Side-chain swaps in a minibinder against a Bacillaceae phosphoesterase

The target was a phosphoesterase from Bacillaceae, possibly one domain of a larger protein. The binding site lay on a set of its loops, and the binder was a 79-residue miniprotein that faced them with two helices. No experimental measurements were used, and all structures and binding effects were computational predictions.

Target sequence: MKLLIVSDSHGDRSLIKTLKNSYENDVDALIHCGDSELRAVDPVLKGFHIVKGNCDLDQQFPDELLLDVQGYKIYVTHGHLFQIKSSLQNIAYRAEEFGADFVFFGHSHILGVEKIAGTLFLNPGSILLPRGGNEQTYAIIEQKEDICTVRFFNDQQEEVKSLRREFQRISKEK

Starting binder sequence: QHYREQMGQILDEVREVVGLEVVASEDTETAHRVVIREGGEEFRLEVSVLSDDAFDDSLEEFVAEVQEIDRAAQRRAAQ

In silico complex, binder last:
């Protein structure tokens, strides 16, 4: 399974269009964690699984998504409803209710990846307005037989190799 | 300045997605100030630029206020 995760694009349609053109035939899902600041019906968003962020004025975006991709349960939300700047506790409780294997969020504009109780939590950072001294990024997750590889790429689609992480295979529930 | 760029993007969203008129926009050392006109009234809003947390909190209030102005405009149009 291979996923592209991007977030916090804040009105920049060109960055989103470029990612779609480069990856739509290479990944199993395109995921946007919110704050696109576009209309929900914008053609550039077609093919993306996308949620509503705190800066999104269009109310047609959903607050959360639960996806099934090749039997993996993926929970997507922006994070502004869960106080993710303080801790992952609230979003982790919500993800546990769904039995999620992966949790993707944004909001802080600070990239990160963490495995908690067998669930992988990822913030891809902001593709436009990063915080915490990071580059503009998106992430690719590749779950294979024994290994889940997480890679971060900058806005020029170059891997930031120092951010690469590997985890034991994220388990499909039970 | 990242705050100025982010405010520019959200004001574009106010104009293009919500369709409200932004009649003034001013960037000071402490805040970004916005005037929105709707139904013959002017609404004066501001977003703090003092810190990331102050910006984020006041931006959420700004978004909620814009959405309330839009709901009032929709109620008037339905009359």
């Amino acid at each position: 399974m291979k996923l592209l995760i991007v977030s916090d694009s804040h009105g920049d349609r060109s960055l989103i269009k470029t990612l779609k053109n480069s990856y739509e035939n290479d990944v199993d899902a395109l995921i946007h964690c919110g704050d696109s600041e576009l209309r929900a019906v914008d053609p550039v968003l077609k093919g993306f699984h996308i949620v509503k962020g705190n800066c999104d004025l269009d109310q047609q975006f959903p607050d959360e998504l639960l996806l099934d991709v090749q039997g993996y349960k993926i929970y997507v939300t922006h994070g502004h409803l869960f106080q993710i700047k303080s801790s992952l506790q609230n979003i982790a409780y919500r993800a546990e209710e769904f039995g999620a294997d992966f949790v993707f969020f944004g909001h802080s504009h600070i990239l990160g990846v963490e495995k908690i109780a067998g669930t992988l939590f990822l913030n891809p950072g902001s593709i436009l307005l990063p915080r915490g001294g990071n580059e503009q990024t998106y992430a690719i997750i590749e779950q294979k037989e024994d290994i889940c590889t997480v890679r971060f790429f900058n806005d020029q689609q170059e891997e930031v190799k120092s951010l690469r992480r590997e985890f034991q295979r994220i388990s499909k529930e039970k | 300045q990242h705050y100025r760029e982010q405010m520019g993007q959200i004001l574009d969203e106010v104009r293009e997605v919500v369709g409200l008129e932004v009649v003034a926009s001013e960037d000071t050392e402490t805040a970004h100030r916005v005037v929105i006109r709707e139904g013959g009234e002017e609404f004066r809003l501001e977003v703090s630029v003092l810190s990331d947390d102050a910006f984020d909190d006041s931006l959420e209030e700004f978004v909620a206020e814009v959405q309330e102005i839009d709901r009032a405009a929709q109620r008037r149009a339905a009359q």

The target's site included His10, the stretch from Glu37 to Arg39, most of the loop from Lys52 to Gln59, and Leu128, Leu129 and Arg131. In each round, swaps were made in the template, meaning the best design up to that point.

Round 1. Binder Phe55 to Asp and Glu60 to Gln were made together in helix 2. Phe55 had only grazed target Arg131, and Glu60 had lightly touched target Asn54, His80 and His107. As far as predicted binding went, the pair was strongly detrimental. The variant could not be placed reliably on the target, so no contacts explained the loss, and neither swap could be singled out.

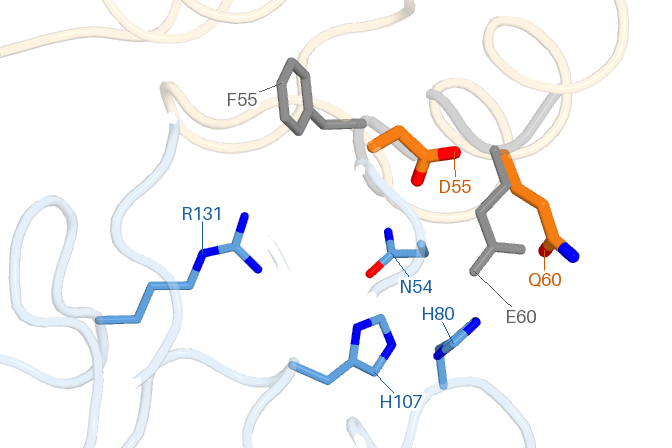
Binder Phe55 to Asp and Glu60 to Gln, overlaid near target Asn54, His80, His107 and Arg131, with old side chains gray, new ones orange and target residues blue. Only one of the repeated predictions is pictured each time, with dashes for its possible hydrogen bonds; the text goes by what most predictions agree on, which may be fewer bonds.

Round 2. Here binder Ile10 to Ala and Glu13 to Leu were examined in helix 1. Ile10 had made a backbone hydrogen bond to target Glu37. Glu13 had lain against target Glu37, Asp56 and Leu57, hydrogen bonding to the Leu57 backbone. Predicted binding was enhanced, and the variant became the template. The binder shifted, with Leu13 resting on target Leu38 and Arg39 and Ala10 just reaching Leu57. Binder Glu16 gained a salt bridge to target Arg39, while the early part of helix 1 lost its packing on target His10 and Leu129. Removing a negative charge from beside two acidic residues probably relieved repulsion, although the swaps were not tested separately.

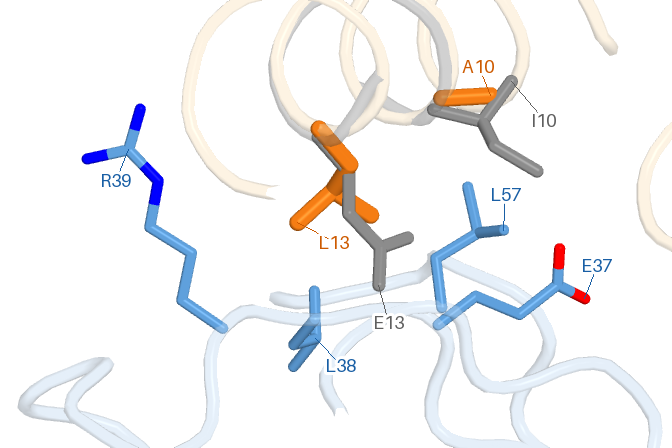
Binder Ile10 to Ala and Glu13 to Leu, overlaid near target Glu37, Leu38, Arg39 and Leu57.

Round 3. Binder His2 to Met was combined with Gln9 to Trp in helix 1. His2 had lacked a consistent partner, and Gln9 had brushed target Gly11, Arg13, Glu37 and Leu38. The double swap severely compromised predicted affinity, and no dependable binding arrangement emerged. The indole may have been too bulky for these loops, but its effect was not isolated.

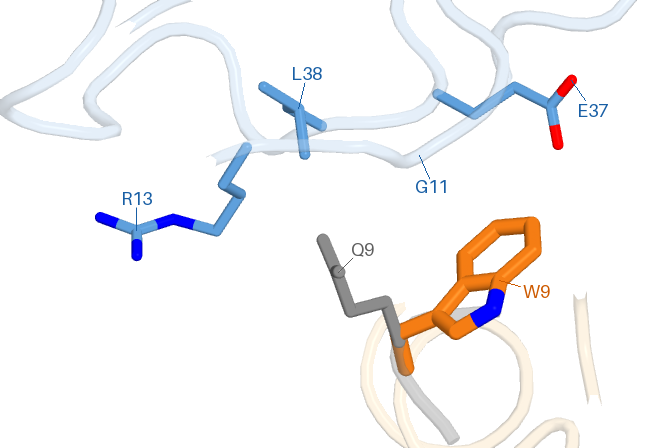
Binder Gln9 to Trp, with target Gly11, Arg13, Glu37 and Leu38.

Round 4. Binder Glu16 to Tyr in helix 1 was paired with Val63 to Gly in helix 2. Glu16 had formed a salt bridge with target Arg39, and Val63 had sat against target Cys55 and Leu57. Modelled binding worsened sharply, and the binder's placement became uncertain. Either swap could have been responsible, since tyrosine lacks the negative charge, while glycine removes nonpolar surface and tends to loosen a helix.

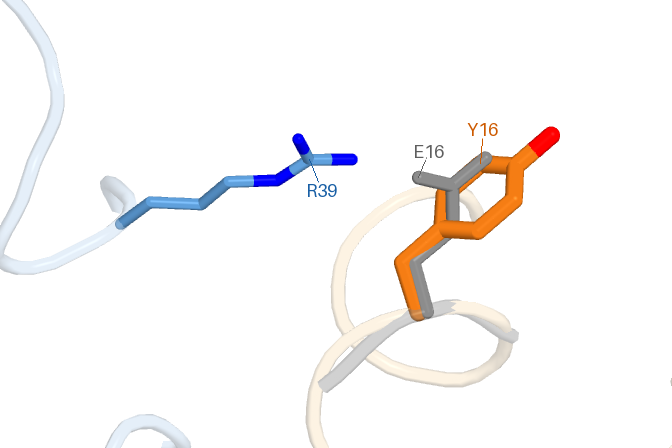
Binder Glu16 to Tyr, overlaid near target Arg39.

Round 5. The swaps were binder Ala10 to Trp in helix 1 and Asp57 to Gln in helix 2. Ala10 had skimmed target Leu57, and Asp57 had formed a salt bridge with target Arg131. For predicted binding, the combination was highly detrimental. Trp10 hydrogen bonded to target Glu37 and pressed against Glu37, Cys55 and Leu57, but Gln57 found no lasting partner, and binder Glu60 came away from target Cys55. The lost charge pair, crowding by tryptophan, or both may have outweighed the added contacts.

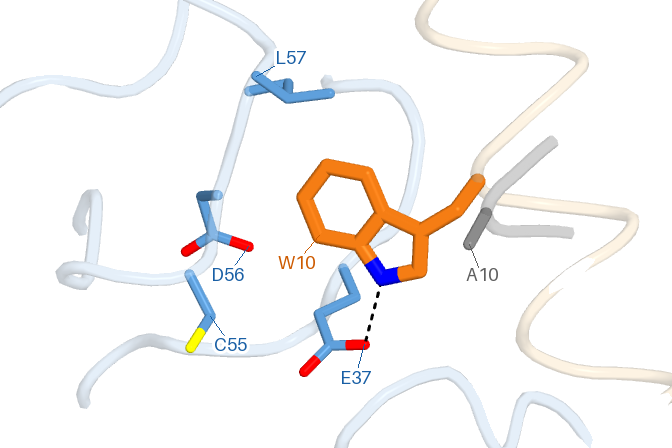
Binder Ala10 to Trp, with target Glu37, Cys55, Asp56 and Leu57.

Round 6. Binder Leu13 to Met was examined alone, at a helix 1 position that had rested on target Leu38 and Arg39. Computed binding was diminished. Met13 kept both partners and also reached target Leu57, while binder Asp56 lost a hydrogen bond to target His109. The more flexible methionine may have cost more to hold in place than branched leucine.

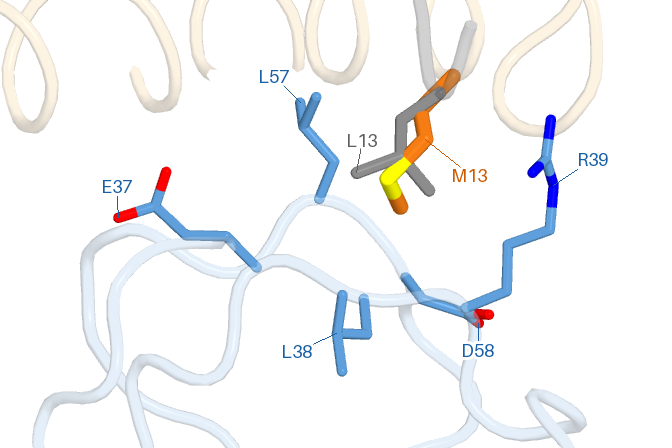
Binder Leu13 to Met, with target Leu38, Arg39 and Leu57.

Round 7. Binder Tyr3 to Ile changed a residue early in helix 1 that had made only glancing contact with target Leu129. The swap compromised predicted affinity. Ile3 had no persistent contact with the target, and binder Gln6 settled against target His10. These small changes did not clearly explain the decline.

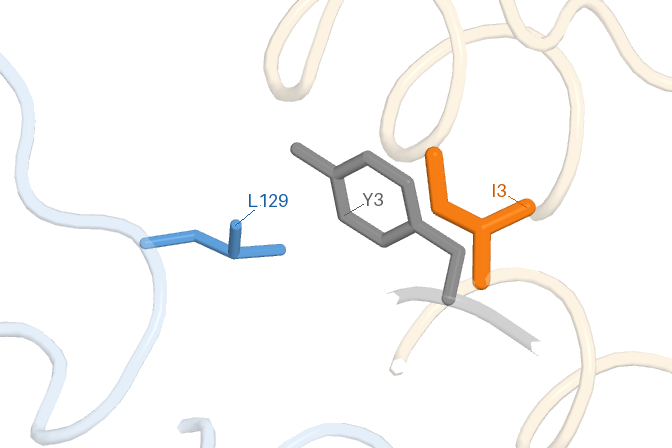
Binder Tyr3 to Ile, with target Leu129.

Round 8. Binder Val17 to His replaced a helix 1 side chain that had nestled against target Arg39 and Asp58. Predicted binding with histidine worsened greatly, and no trustworthy model of the complex was obtained. A larger, more polar ring probably fitted poorly where the compact valine had been.

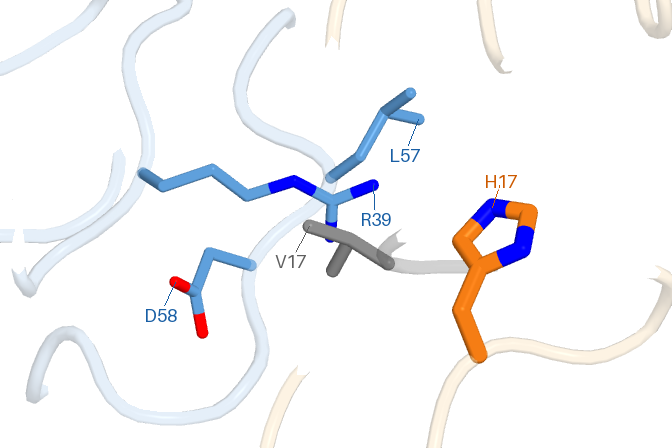
Binder Val17 to His, with target Arg39, Leu57 and Asp58.

Round 9. Binder Val63 to Pro altered the helix 2 contact with target Cys55 and Leu57. As far as modelled binding went, the swap was severely detrimental, and the binder had no well-defined position. Proline lacks the backbone amide hydrogen that a helix uses, so it probably distorted this segment. Like glycine in round 4, it also gave up the shape of the valine side chain.

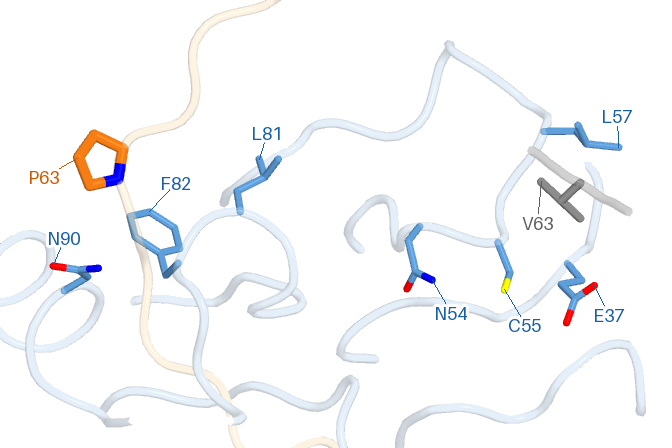
Binder Val63 to Pro, overlaid near target Asn54, Cys55 and Leu57.

Round 10. Here binder Gln6 to Arg was examined in helix 1, where the glutamine had lain against target Gly11. Predicted binding was enhanced, and Arg6 entered the template. It packed against and hydrogen bonded to target His10 and formed a salt bridge with target Glu37. Binder Leu13 and Val14 closed onto target Leu57, and binder Leu59 onto target Cys55, although helix 2 lost contacts with target Leu129 and His109. The long, positive side chain probably helped by complementing Glu37, and the added nonpolar packing may also have contributed.

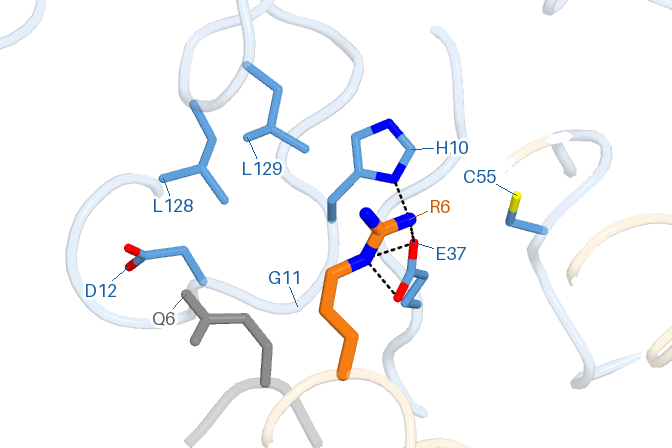
Binder Gln6 to Arg, with target His10, Gly11 and Glu37.

Round 11. Binder Gln9 to Asn shortened a helix 1 side chain that, in this template, had hydrogen bonded to the backbone of target Gly11. The swap boosted predicted affinity and was carried forward. Asn9 bonded to the backbone of target Glu37 instead. With one methylene fewer, the amide may have been better positioned and had less freedom to lose on binding.

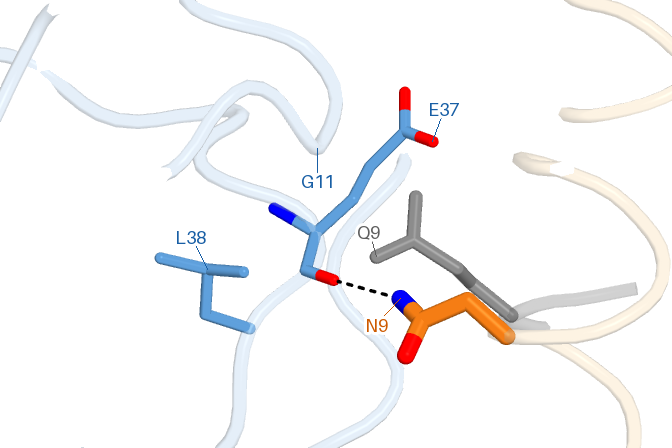
Binder Gln9 to Asn, with target Gly11, Glu37 and Leu38.

Round 12. Binder Gln67 to Leu was made in helix 2, where the glutamine had loosely touched target Lys52, Asp56, Leu57 and Gln59. Computed binding with leucine improved, and the variant became the template. Leu67 packed against target Leu57 and Gln59. It probably extended the nonpolar cover that binder Leu13, Val14, Val18, Val63 and Val66 gave to target Leu57.

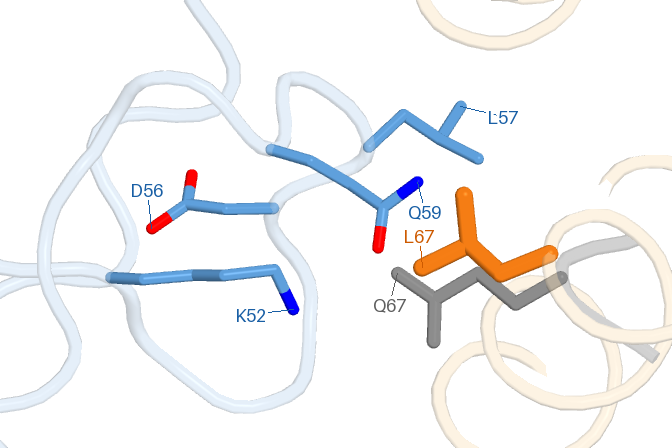
Binder Gln67 to Leu, with target Lys52, Asp56, Leu57 and Gln59.

Round 13. Binder Arg6 to Tyr and Leu13 to Ala were combined in helix 1. Arg6 had engaged target His10 and Glu37, and Leu13 had rested on target Leu57. In terms of predicted binding, the pair was strongly detrimental. The binder moved, leaving Tyr6 against target His10, His109 and Leu129, and Ala13 scarcely reaching Glu37 and Leu57. The salt bridge to target Glu37 disappeared, as did those from binder Glu16 to target Arg39 and binder Asp53 to target Arg131. Lost charge pairing and thinner packing were both plausible causes, and the share of each swap was unresolved.

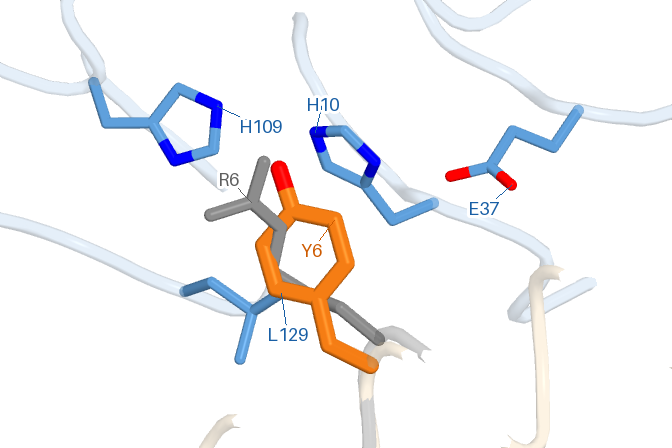
Binder Arg6 to Tyr, overlaid near target His10, Glu37, His109 and Leu129.

Round 14. Binder Asp56 to Glu was examined in helix 2, where the aspartate had formed a salt bridge with target Arg131. Predicted binding was essentially unaffected, and the template kept Asp56. Glu56 made only marginal contact with target His10, Cys55, Leu129 and Arg131. This salt bridge appeared dispensable, perhaps because the negative charge remained and binder Asp53 also paired with Arg131.

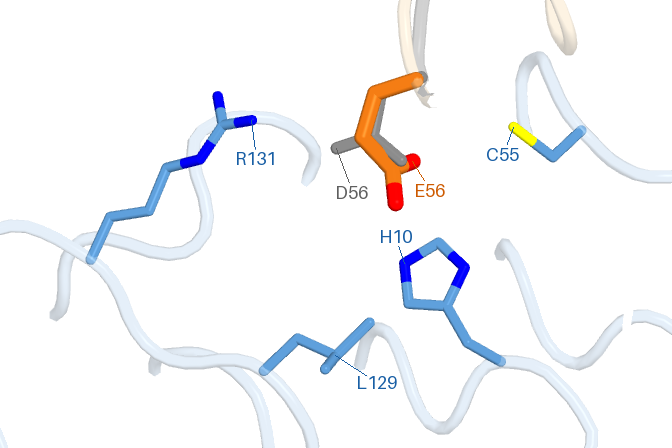
Binder Asp56 to Glu, with target His10, Cys55, Leu129 and Arg131.

Round 15. Binder Glu60 to Arg and Val63 to Arg were made together in helix 2. Glu60 had leaned on target Asn54, and Val63 on target Cys55 and Leu57. The double swap greatly compromised predicted affinity, and no credible placement was found. A long, charged residue at position 63 was probably ill suited to the nonpolar patch, although the charge reversal at position 60 could also have mattered.

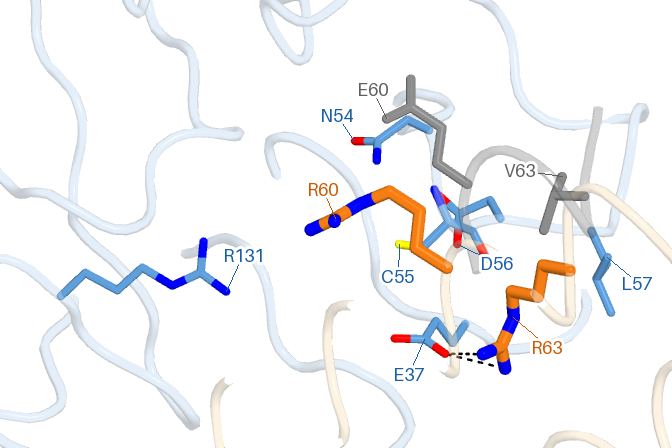
Binder Glu60 to Arg and Val63 to Arg, with target Asn54, Cys55, Leu57 and Arg131.

Round 16. Binder Arg6 to Leu replaced the helix 1 residue that had hydrogen bonded to target His10 and paired with target Glu37. Modelled binding with leucine worsened, so the template kept Arg6. Leu6 lay against target Gly11 and Leu128 and made neither polar interaction. Binder Asn9 lost its bond to the target backbone, and binder Leu13 and Val14 left target Leu57, with Leu13 moving onto Glu37 and Leu38. This suggested that arginine both supplied its own interactions and helped to seat the rest of the helix.

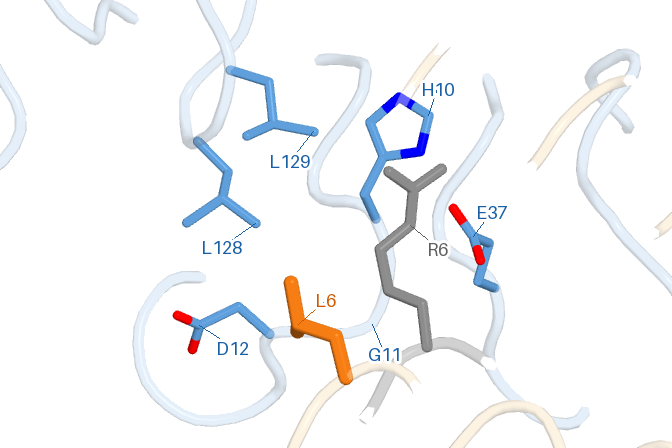
Binder Arg6 to Leu, with target His10, Gly11, Glu37 and Leu128.

The best design was the template established in round 12. It carried Gln6 to Arg, Gln9 to Asn, Ile10 to Ala, Glu13 to Leu and Gln67 to Leu. Its predicted binding was far better than that of the starting design, and its interface was modelled with confidence.

Final binder sequence: QHYRERMGNALDLVREVVGLEVVASEDTETAHRVVIREGGEEFRLEVSVLSDDAFDDSLEEFVAEVLEIDRAAQRRAAQ

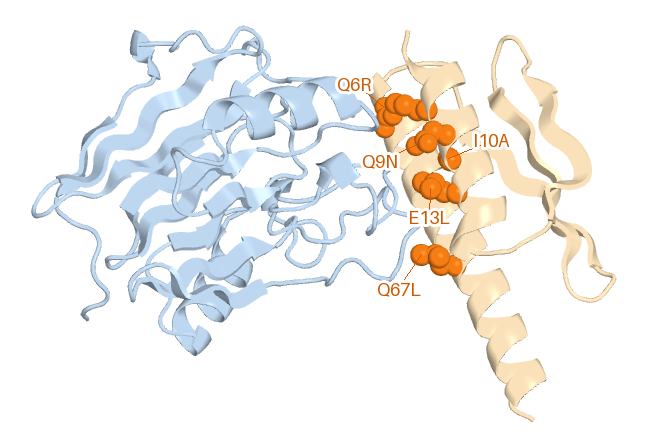
The whole final complex, with the target pale blue, the binder pale orange and the side chains that differ from the start as orange spheres.

Overall, the predictions favored a binder that surrounded target Leu57 with aliphatic side chains from both helices: Leu13, Val14, Val18, Val63, Val66 and Leu67. Binder Leu59 and Val63 covered the neighboring target Cys55, and a compact Val17 fitted against target Arg39 and Asp58. Around this center, they favored complementary polar groups on the binder: arginine at position 6 for target His10 and Glu37, a short amide at position 9 for the Glu37 backbone, glutamate at position 16 for Arg39, and acidic residues near Arg131, with either acid tolerated at position 56. Several of these contacts were seen in the models but never tested by a single swap.

Among single swaps in the binder, the predictions disfavored isoleucine at position 3, leucine at 6, methionine at 13 and, most strongly, histidine at 17 and proline at 63. Paired swaps argued less directly against an acid or alanine at 13, tryptophan at 9 or 10, glycine or arginine at 63, and removal of the acids facing the target's arginines. Added contacts alone did not ensure better predicted binding, which tended to follow moderately sized nonpolar groups around target Leu57 and matched charges at the rim.